Side-chain swaps in a minibinder against a YafQ family toxin

A tyrosine on a strand of the target, a bacterial YafQ family toxin from a type II toxin-antitoxin system, meets both a helix and a strand of this 67-residue minibinder. All structures here are computed, so every effect on binding is a prediction rather than a measurement.

Target sequence: MREIAYTKRFRQDYKRIKKRGWDVQRLETVVDALARGQPLPPKARPHKLSGNFKEAWDLHLAGDWIQIYEISQDLLILRRTGTHADLFQN

Starting binder: QYRLRRERDAKGRNALVVTIVQRGLERPLSPFELAVRAINYLDYAMPAELAAAPADDDTVKVKSHIQ

Predicted complex (target, then binder):
Amino acid sequence: MREIAYTKRFRQDYKRIKKRGWDVQRLETVVDALARGQPLPPKARPHKLSGNFKEAWDLHLAGDWIQIYEISQDLLILRRTGTHADLFQN
Amino acid sequence: QYRLRRERDAKGRNALVVTIVQRGLERPLSPFELAVRAINYLDYAMPAELAAAPADDDTVKVKSHIQ
């Protein structure tokens, strides 16, 4: 099982999605699967990011809600979560 | 119960390490539950440490210790 970490930006993002009333269990499901090395839901469709998010992946939670993370053998880092507009418009 | 320390990660970035000591729990906390516990702890118990965190790339590592 991987250790887990999060960034200051993820903490801010997480609080924002909670305030919006989004279903945080969707996030829990994928985070626990990634940390445990278990299969992701088929609709998650993880893909590697380029550019400013070196060594990062994104996956889809629902609609336009995505999770950006870094992952290695021993560590899962939660970088960002939210809509494409939330994450890439600034 | 929570323990807090600072370290540098393998990439030379500053990291805050929150260790969650699990005693008397019927089941271990999941990885996401550990992350949420750490977020809540730092938000409410140690706001000065959050204010001192320097850059957006600074991470909080979350560790679990079962006794």

That tyrosine is target Tyr6. The binder's third strand pairs with the backbone of target Ile4 and Tyr6, while its first helix lies across Tyr6 and the target's helices. Between them, the binder's second helix and an acidic loop pass target Lys8, Arg9 and Arg11. Each variant is made from the best design so far and compared with it.

The first variant is Lys11Gln/Ala53Leu, both in binder loops. Lys11 has no lasting target contact, and Ala53 only grazes target Lys8. Computed binding goes up, and both swaps are carried forward. Leu53 rests against Lys8 and makes a backbone hydrogen bond to it, while Gln11 finds no partner. The leucine is the likelier contributor, though the pair does not separate the two.

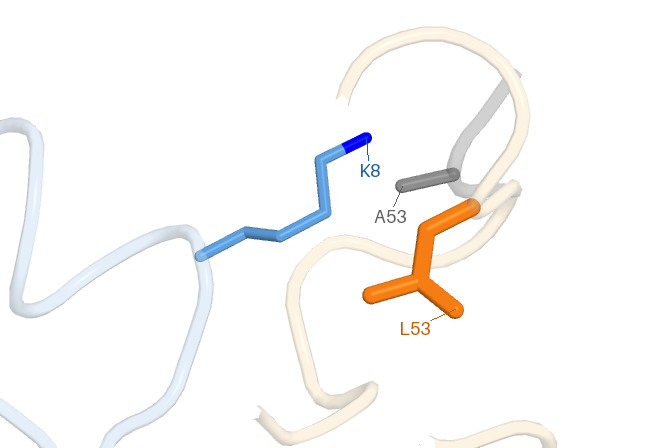
Ala53Leu beside target Lys8, with the old side chain gray, the new one orange and target residues blue. Each close-up shows one of several predicted models, with close polar atoms joined by dashes; the description keeps to bonds found in a majority of the models.

Leu53Lys puts a positive charge in place of the leucine lying against target Lys8. The variant comes out behind in the prediction. Lys53 holds no steady contact, binder Leu50 leaves target Arg11, and binder Asp56 loses its salt bridge to target Arg9. Repulsion from this basic patch may contribute, as may the loss of nonpolar surface.

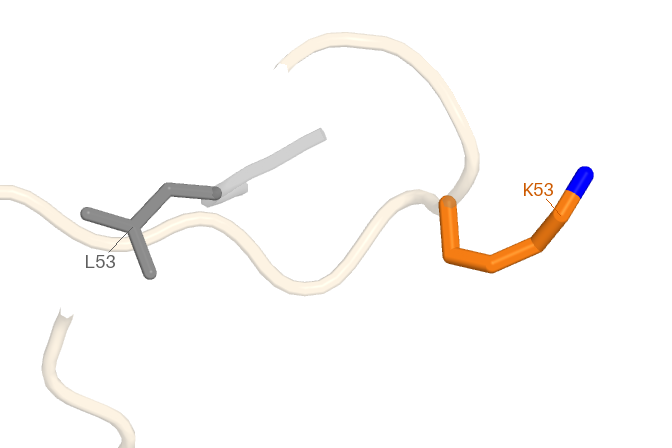
Leu53Lys, with the old binder overlaid on the new pose.

Asp58Asn removes the charge from a loop residue whose backbone bonds to that of target Lys8. The predicted effect is negative. Asn58 keeps the bond and even leans on Lys8, but binder Asp57 loses its salt bridge to target Arg79, and binder Lys61 parts from target Ala5. Negative charge probably helps seat this loop among basic residues.

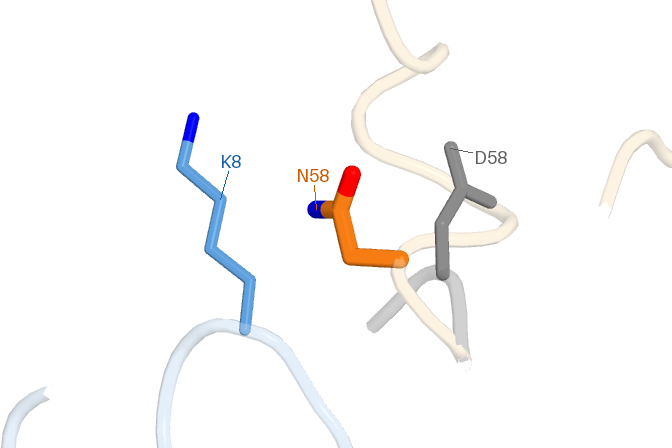
Asp58Asn next to target Lys8.

Leu53Asp offers target Lys8 an acid in place of the leucine that covers it. Computed binding goes down. Asp53 forms no stable contact, and the contacts of binder Leu50 with target Arg11 and binder Lys61 with target Ala5 disappear. With both charges behind leucine, the position seems to favor nonpolar contact with the lysine's carbon chain.

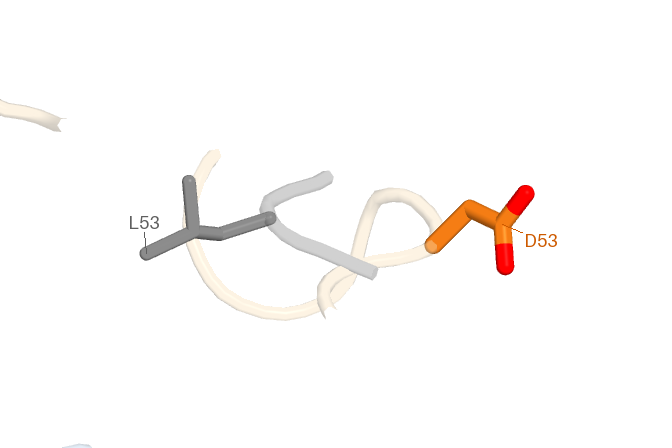
Leu53Asp, with the earlier binder superimposed on the new pose.

Phe32Asp/Lys61Glu changes the first helix and third strand. Binder Phe32 sits among target Tyr14, Leu27, Glu28 and Val31, with a backbone hydrogen bond to target Asp32, and binder Lys61 touches target Ala5. The pair is predicted to be severely damaging. The binder can no longer be placed reliably, so new contacts cannot be read. Trading a ring for an acid in a greasy patch rimmed by acids is a plausible cause, but Glu61 may share the blame.

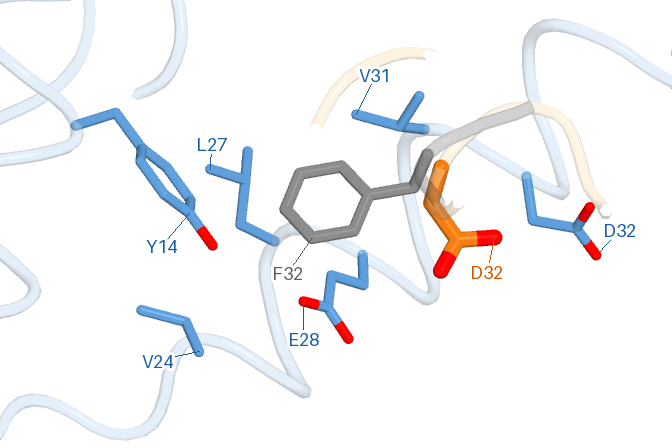
Phe32Asp with target Tyr14, Val24, Leu27, Glu28, Val31 and Asp32.

Ala51Asp alters a second-helix residue that just brushes target Lys8. The swap is predicted to be tolerated, with no real change, and is not kept. Asp51 stays as marginal as the alanine, apparently too peripheral to form a salt bridge.

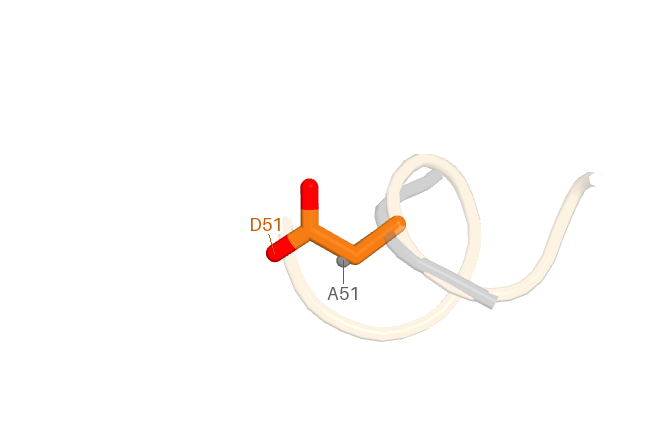
A close view of Ala51Asp.

Leu42Ser/Asp43Glu changes neighbors on the first helix. Leu42 lightly touches target Tyr6, while Asp43 forms salt bridges with target Arg11 and Lys15. In the prediction, this variant comes out behind. Ser42 gains a hydrogen bond to Tyr6, and Glu43 lies against both basic residues but bridges only to Lys15. The backbone hydrogen bond to Tyr6 shifts from binder Ile39 to Ala38. The longer acid may fit less well, though the serine could also be responsible.

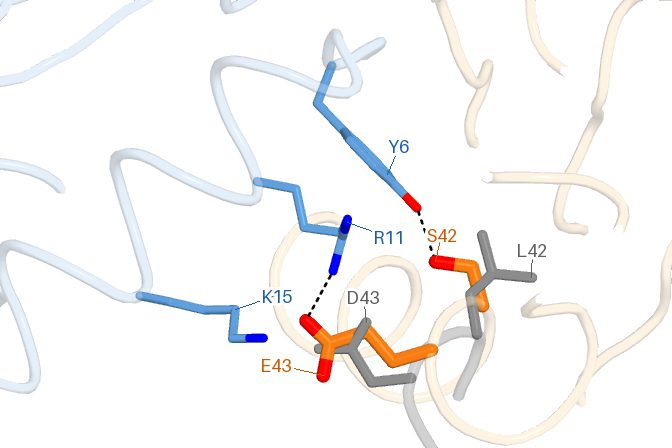
Leu42Ser/Asp43Glu with target Tyr6, Arg11 and Lys15.

Ala55Gly removes a methyl group from the loop, at a spot in faint contact with target Lys8. The predicted effect is positive, and the swap joins the best design so far. Gly55 touches Lys8 no more than before, so contacts do not explain the gain. Glycine may let the loop turn with less strain.

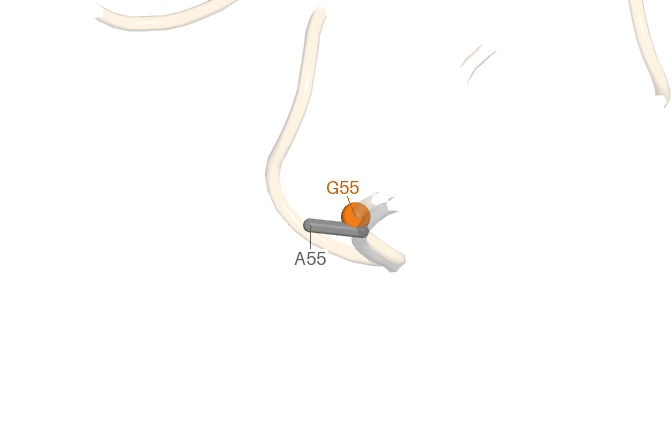
A close view of Ala55Gly.

Ala38Pro falls in the first helix, where the alanine skims target Tyr6. Computed binding drops. Pro38 is equally peripheral, but hydrogen bonds from binder Ser30 to target Asp32 and from binder Ile39 to Tyr6 are lost as other contacts form. Proline lacks the amide hydrogen that a helix uses, and it probably shifts this one.

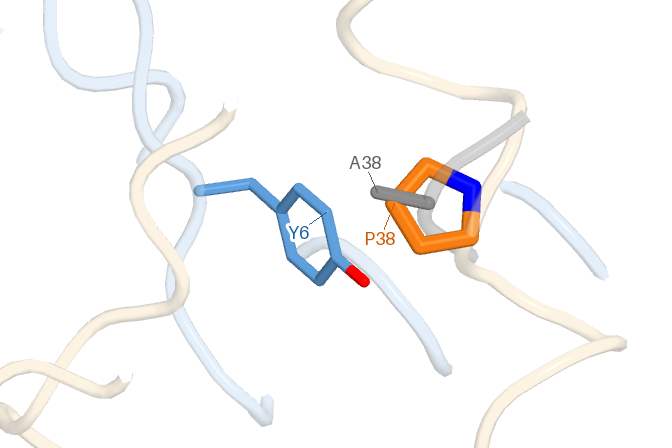
Ala38Pro near target Tyr6.

Asp56Ser replaces a loop residue that now lies against target Arg9 and makes backbone bonds to target Lys8 and Arg9. It is predicted to be damaging. Ser56 has no persistent contact, and binder Leu50 and Leu53 let go of target Arg11 and Lys8, respectively. Although the lost bonds at position 56 involve backbone, the acidic side chain likely holds the loop where they can form.

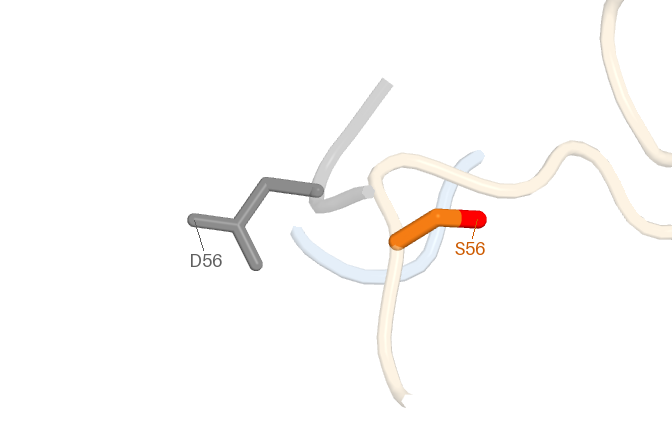
Asp56Ser, with the old binder laid over the new pose.

Pro31Trp enlarges the residue at the start of the first helix, which touches target Met1 and Ala35. The variant falls behind in the prediction. Trp31 keeps both partners and reaches target Glu3 and Ile4, but binder Ser30 and Phe32 lose their hydrogen bonds to target Asp32, and binder Val36 leaves target Tyr14. The large ring seems to gain its contacts by displacing the helix.

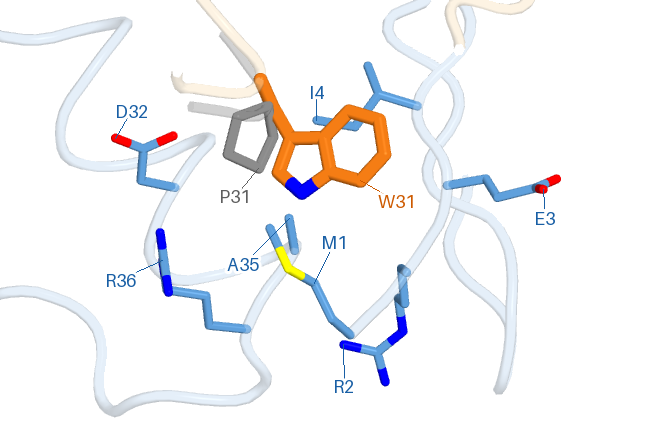
Pro31Trp among target residues including Met1, Glu3, Ile4, Asp32 and Ala35.

Val60His changes a third-strand residue that rests on target Tyr6 and pairs with its backbone. The predicted effect is negative. His60 retains both interactions and adds a hydrogen bond to Tyr6. However, binder Ile39 loses its own bond to that tyrosine, and the loop contacts around target Lys8 rearrange. A larger, polar ring may fit this junction less well than compact valine.

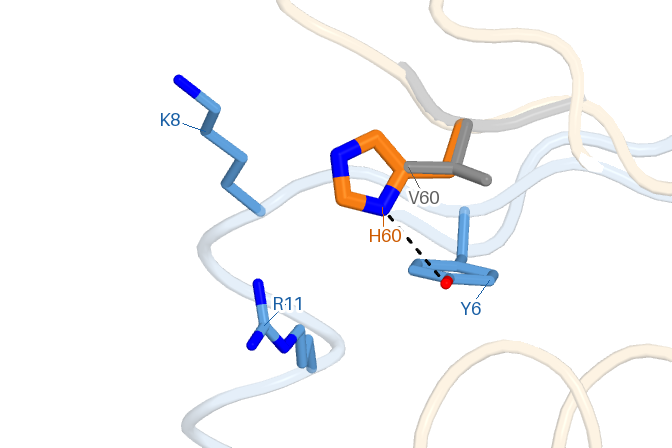
Val60His with target Tyr6, Lys8 and Arg11.

Val60Trp puts a still larger ring in place of the same valine on target Tyr6. Computed binding goes down sharply. Trp60 keeps the backbone pairing and spreads onto target Thr7 and Lys8, while binder Leu53 and Asp56 lose contacts with Lys8 and binder Ile39 again loses its bond to Tyr6. Together with the histidine result, this suggests that bulk here crowds the neighbors.

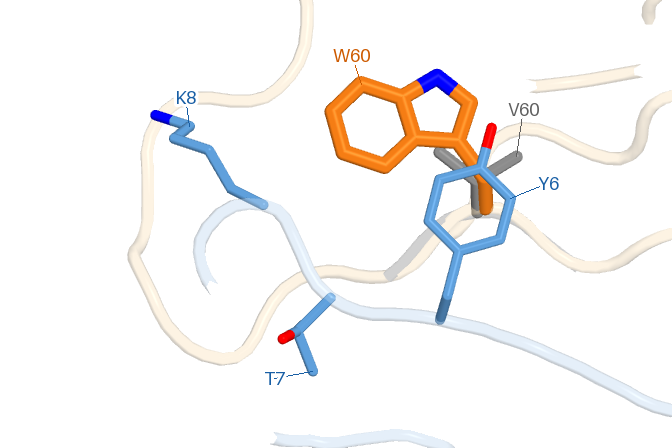
Val60Trp with target Tyr6, Thr7 and Lys8.

Lys61Ile makes the next strand residue, which touches target Ala5, nonpolar. Computed binding is essentially unchanged, and lysine stays. Ile61 also touches Ala5, and binder Lys63 settles against target Glu3. In this design, a carbon chain seems to be enough at position 61.

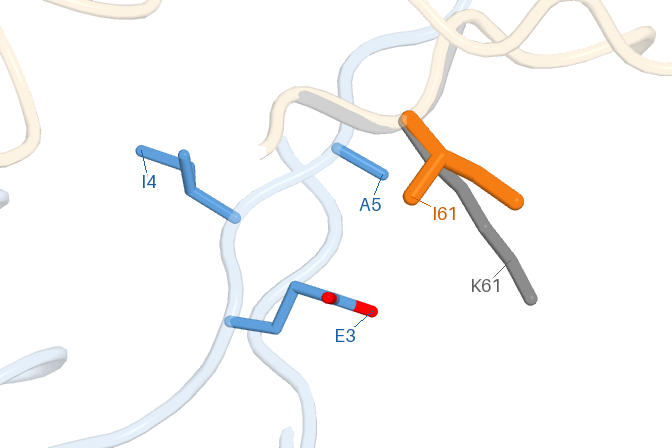
Lys61Ile alongside target Glu3, Ile4 and Ala5.

Thr59Tyr brings an aromatic ring to the third strand, where threonine contacts target Tyr6. The swap is predicted to be advantageous and is carried forward. Tyr59 lies across target Ala5, Leu75 and Ile77. Binder Lys61 now touches Leu75 and forms a salt bridge with target Glu3, and binder Arg13 pairs with target Glu70. Covering this nonpolar face of the sheet, along with the new charge pairs, apparently outweighs the loss of binder Asp56's backbone bonds to target Lys8 and Arg9.

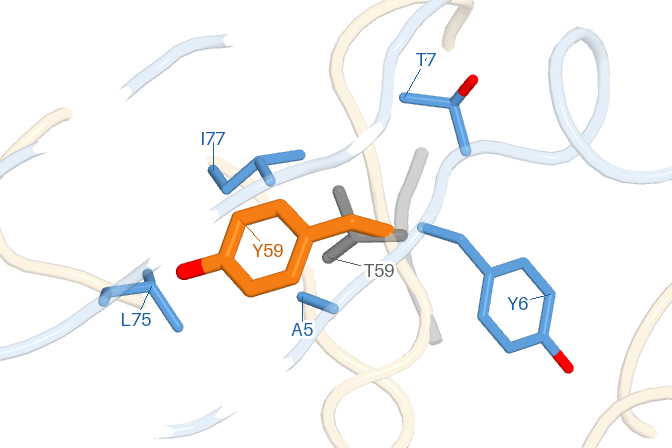
Thr59Tyr with target Ala5, Tyr6, Thr7, Leu75 and Ile77.

Tyr59Phe/Val60Met removes the hydroxyl from the ring on target Ala5, Leu75 and Ile77, and lengthens the residue on target Tyr6. The prediction puts the pair behind. Both residues keep their partners and add target Thr7, with Met60 also reaching target Lys8. Farther along, binder Val62 and Lys63 lose their close fit with target Ile4 and Glu3. This agrees with the other enlargements at position 60, but the missing hydroxyl may matter too.

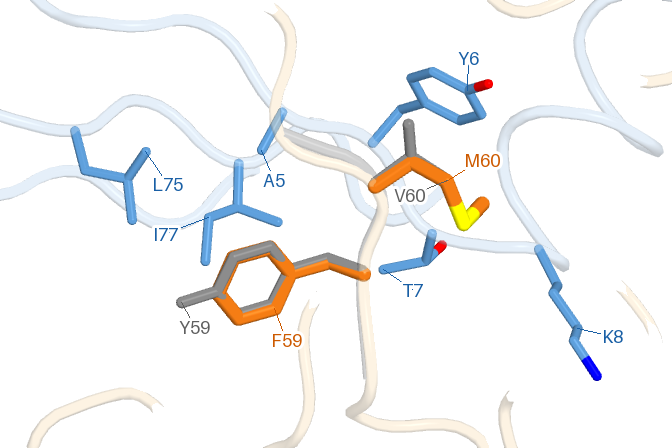
Tyr59Phe/Val60Met with target Ala5, Tyr6, Thr7, Lys8, Leu75 and Ile77.

Asp58Asn/Lys61Val removes two charges. Binder Asp58 now only grazes target Thr7 and Lys8, while binder Lys61 bridges to target Glu3 and touches target Leu75. Computed binding decreases. Asn58 remains peripheral, Val61 reaches only target Ala5, and binder Leu53 no longer rests on Lys8. The lost salt bridge may contribute, but Asp58Asn alone is unfavorable in the earlier variant, so the valine's share is unclear.

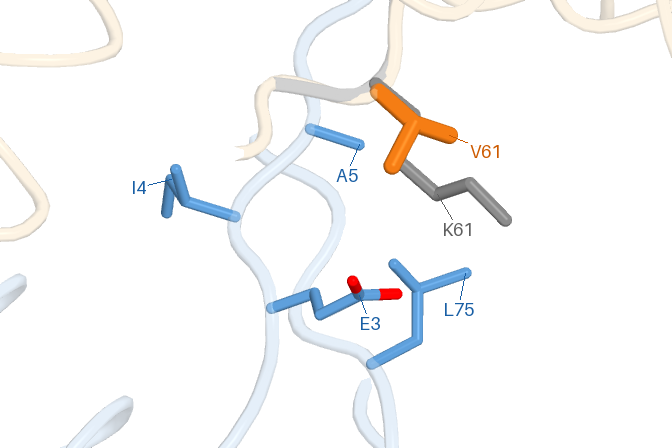
Lys61Val with target Glu3, Ile4, Ala5 and Leu75.

The best design overall carries Lys11Gln/Ala53Leu/Ala55Gly/Thr59Tyr. It comes out far ahead of the start in the prediction, with a confidently modeled interface.

Final binder: QYRLRRERDAQGRNALVVTIVQRGLERPLSPFELAVRAINYLDYAMPAELAALPGDDDYVKVKSHIQ

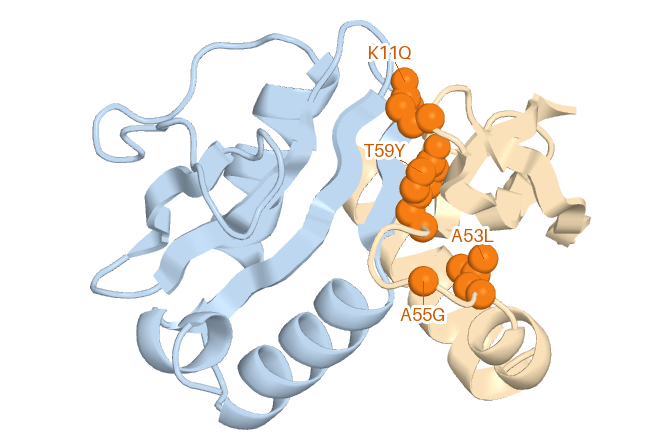
The final complex, with the target pale blue, the binder pale orange and side chains that differ from the start as orange spheres.

The predictions favor a binder strand paired with target Ile4 and Tyr6 through binder Val62 and Val60, with compact valine at position 60 and tyrosine at 59 covering target Ala5, Leu75 and Ile77. Binder position 61 tolerates isoleucine before Tyr59 is present, while afterward its lysine reaches target Glu3. On the first helix, the favored design sets Phe32 into the patch of target Tyr14, Leu27 and Val31, and Asp43 between target Arg11 and Lys15, although both positions are changed only in paired swaps.

In the binder loop facing target Lys8 and Arg9, the predictions favor nonpolar leucine at 53, glycine at 55 and aspartates at 56 and 58. They disfavor either charge at 53, neutral replacements for those aspartates, proline at 38 and bulky side chains at 31 or 60. Extra contacts at one position tend not to raise computed binding when they unseat the first helix.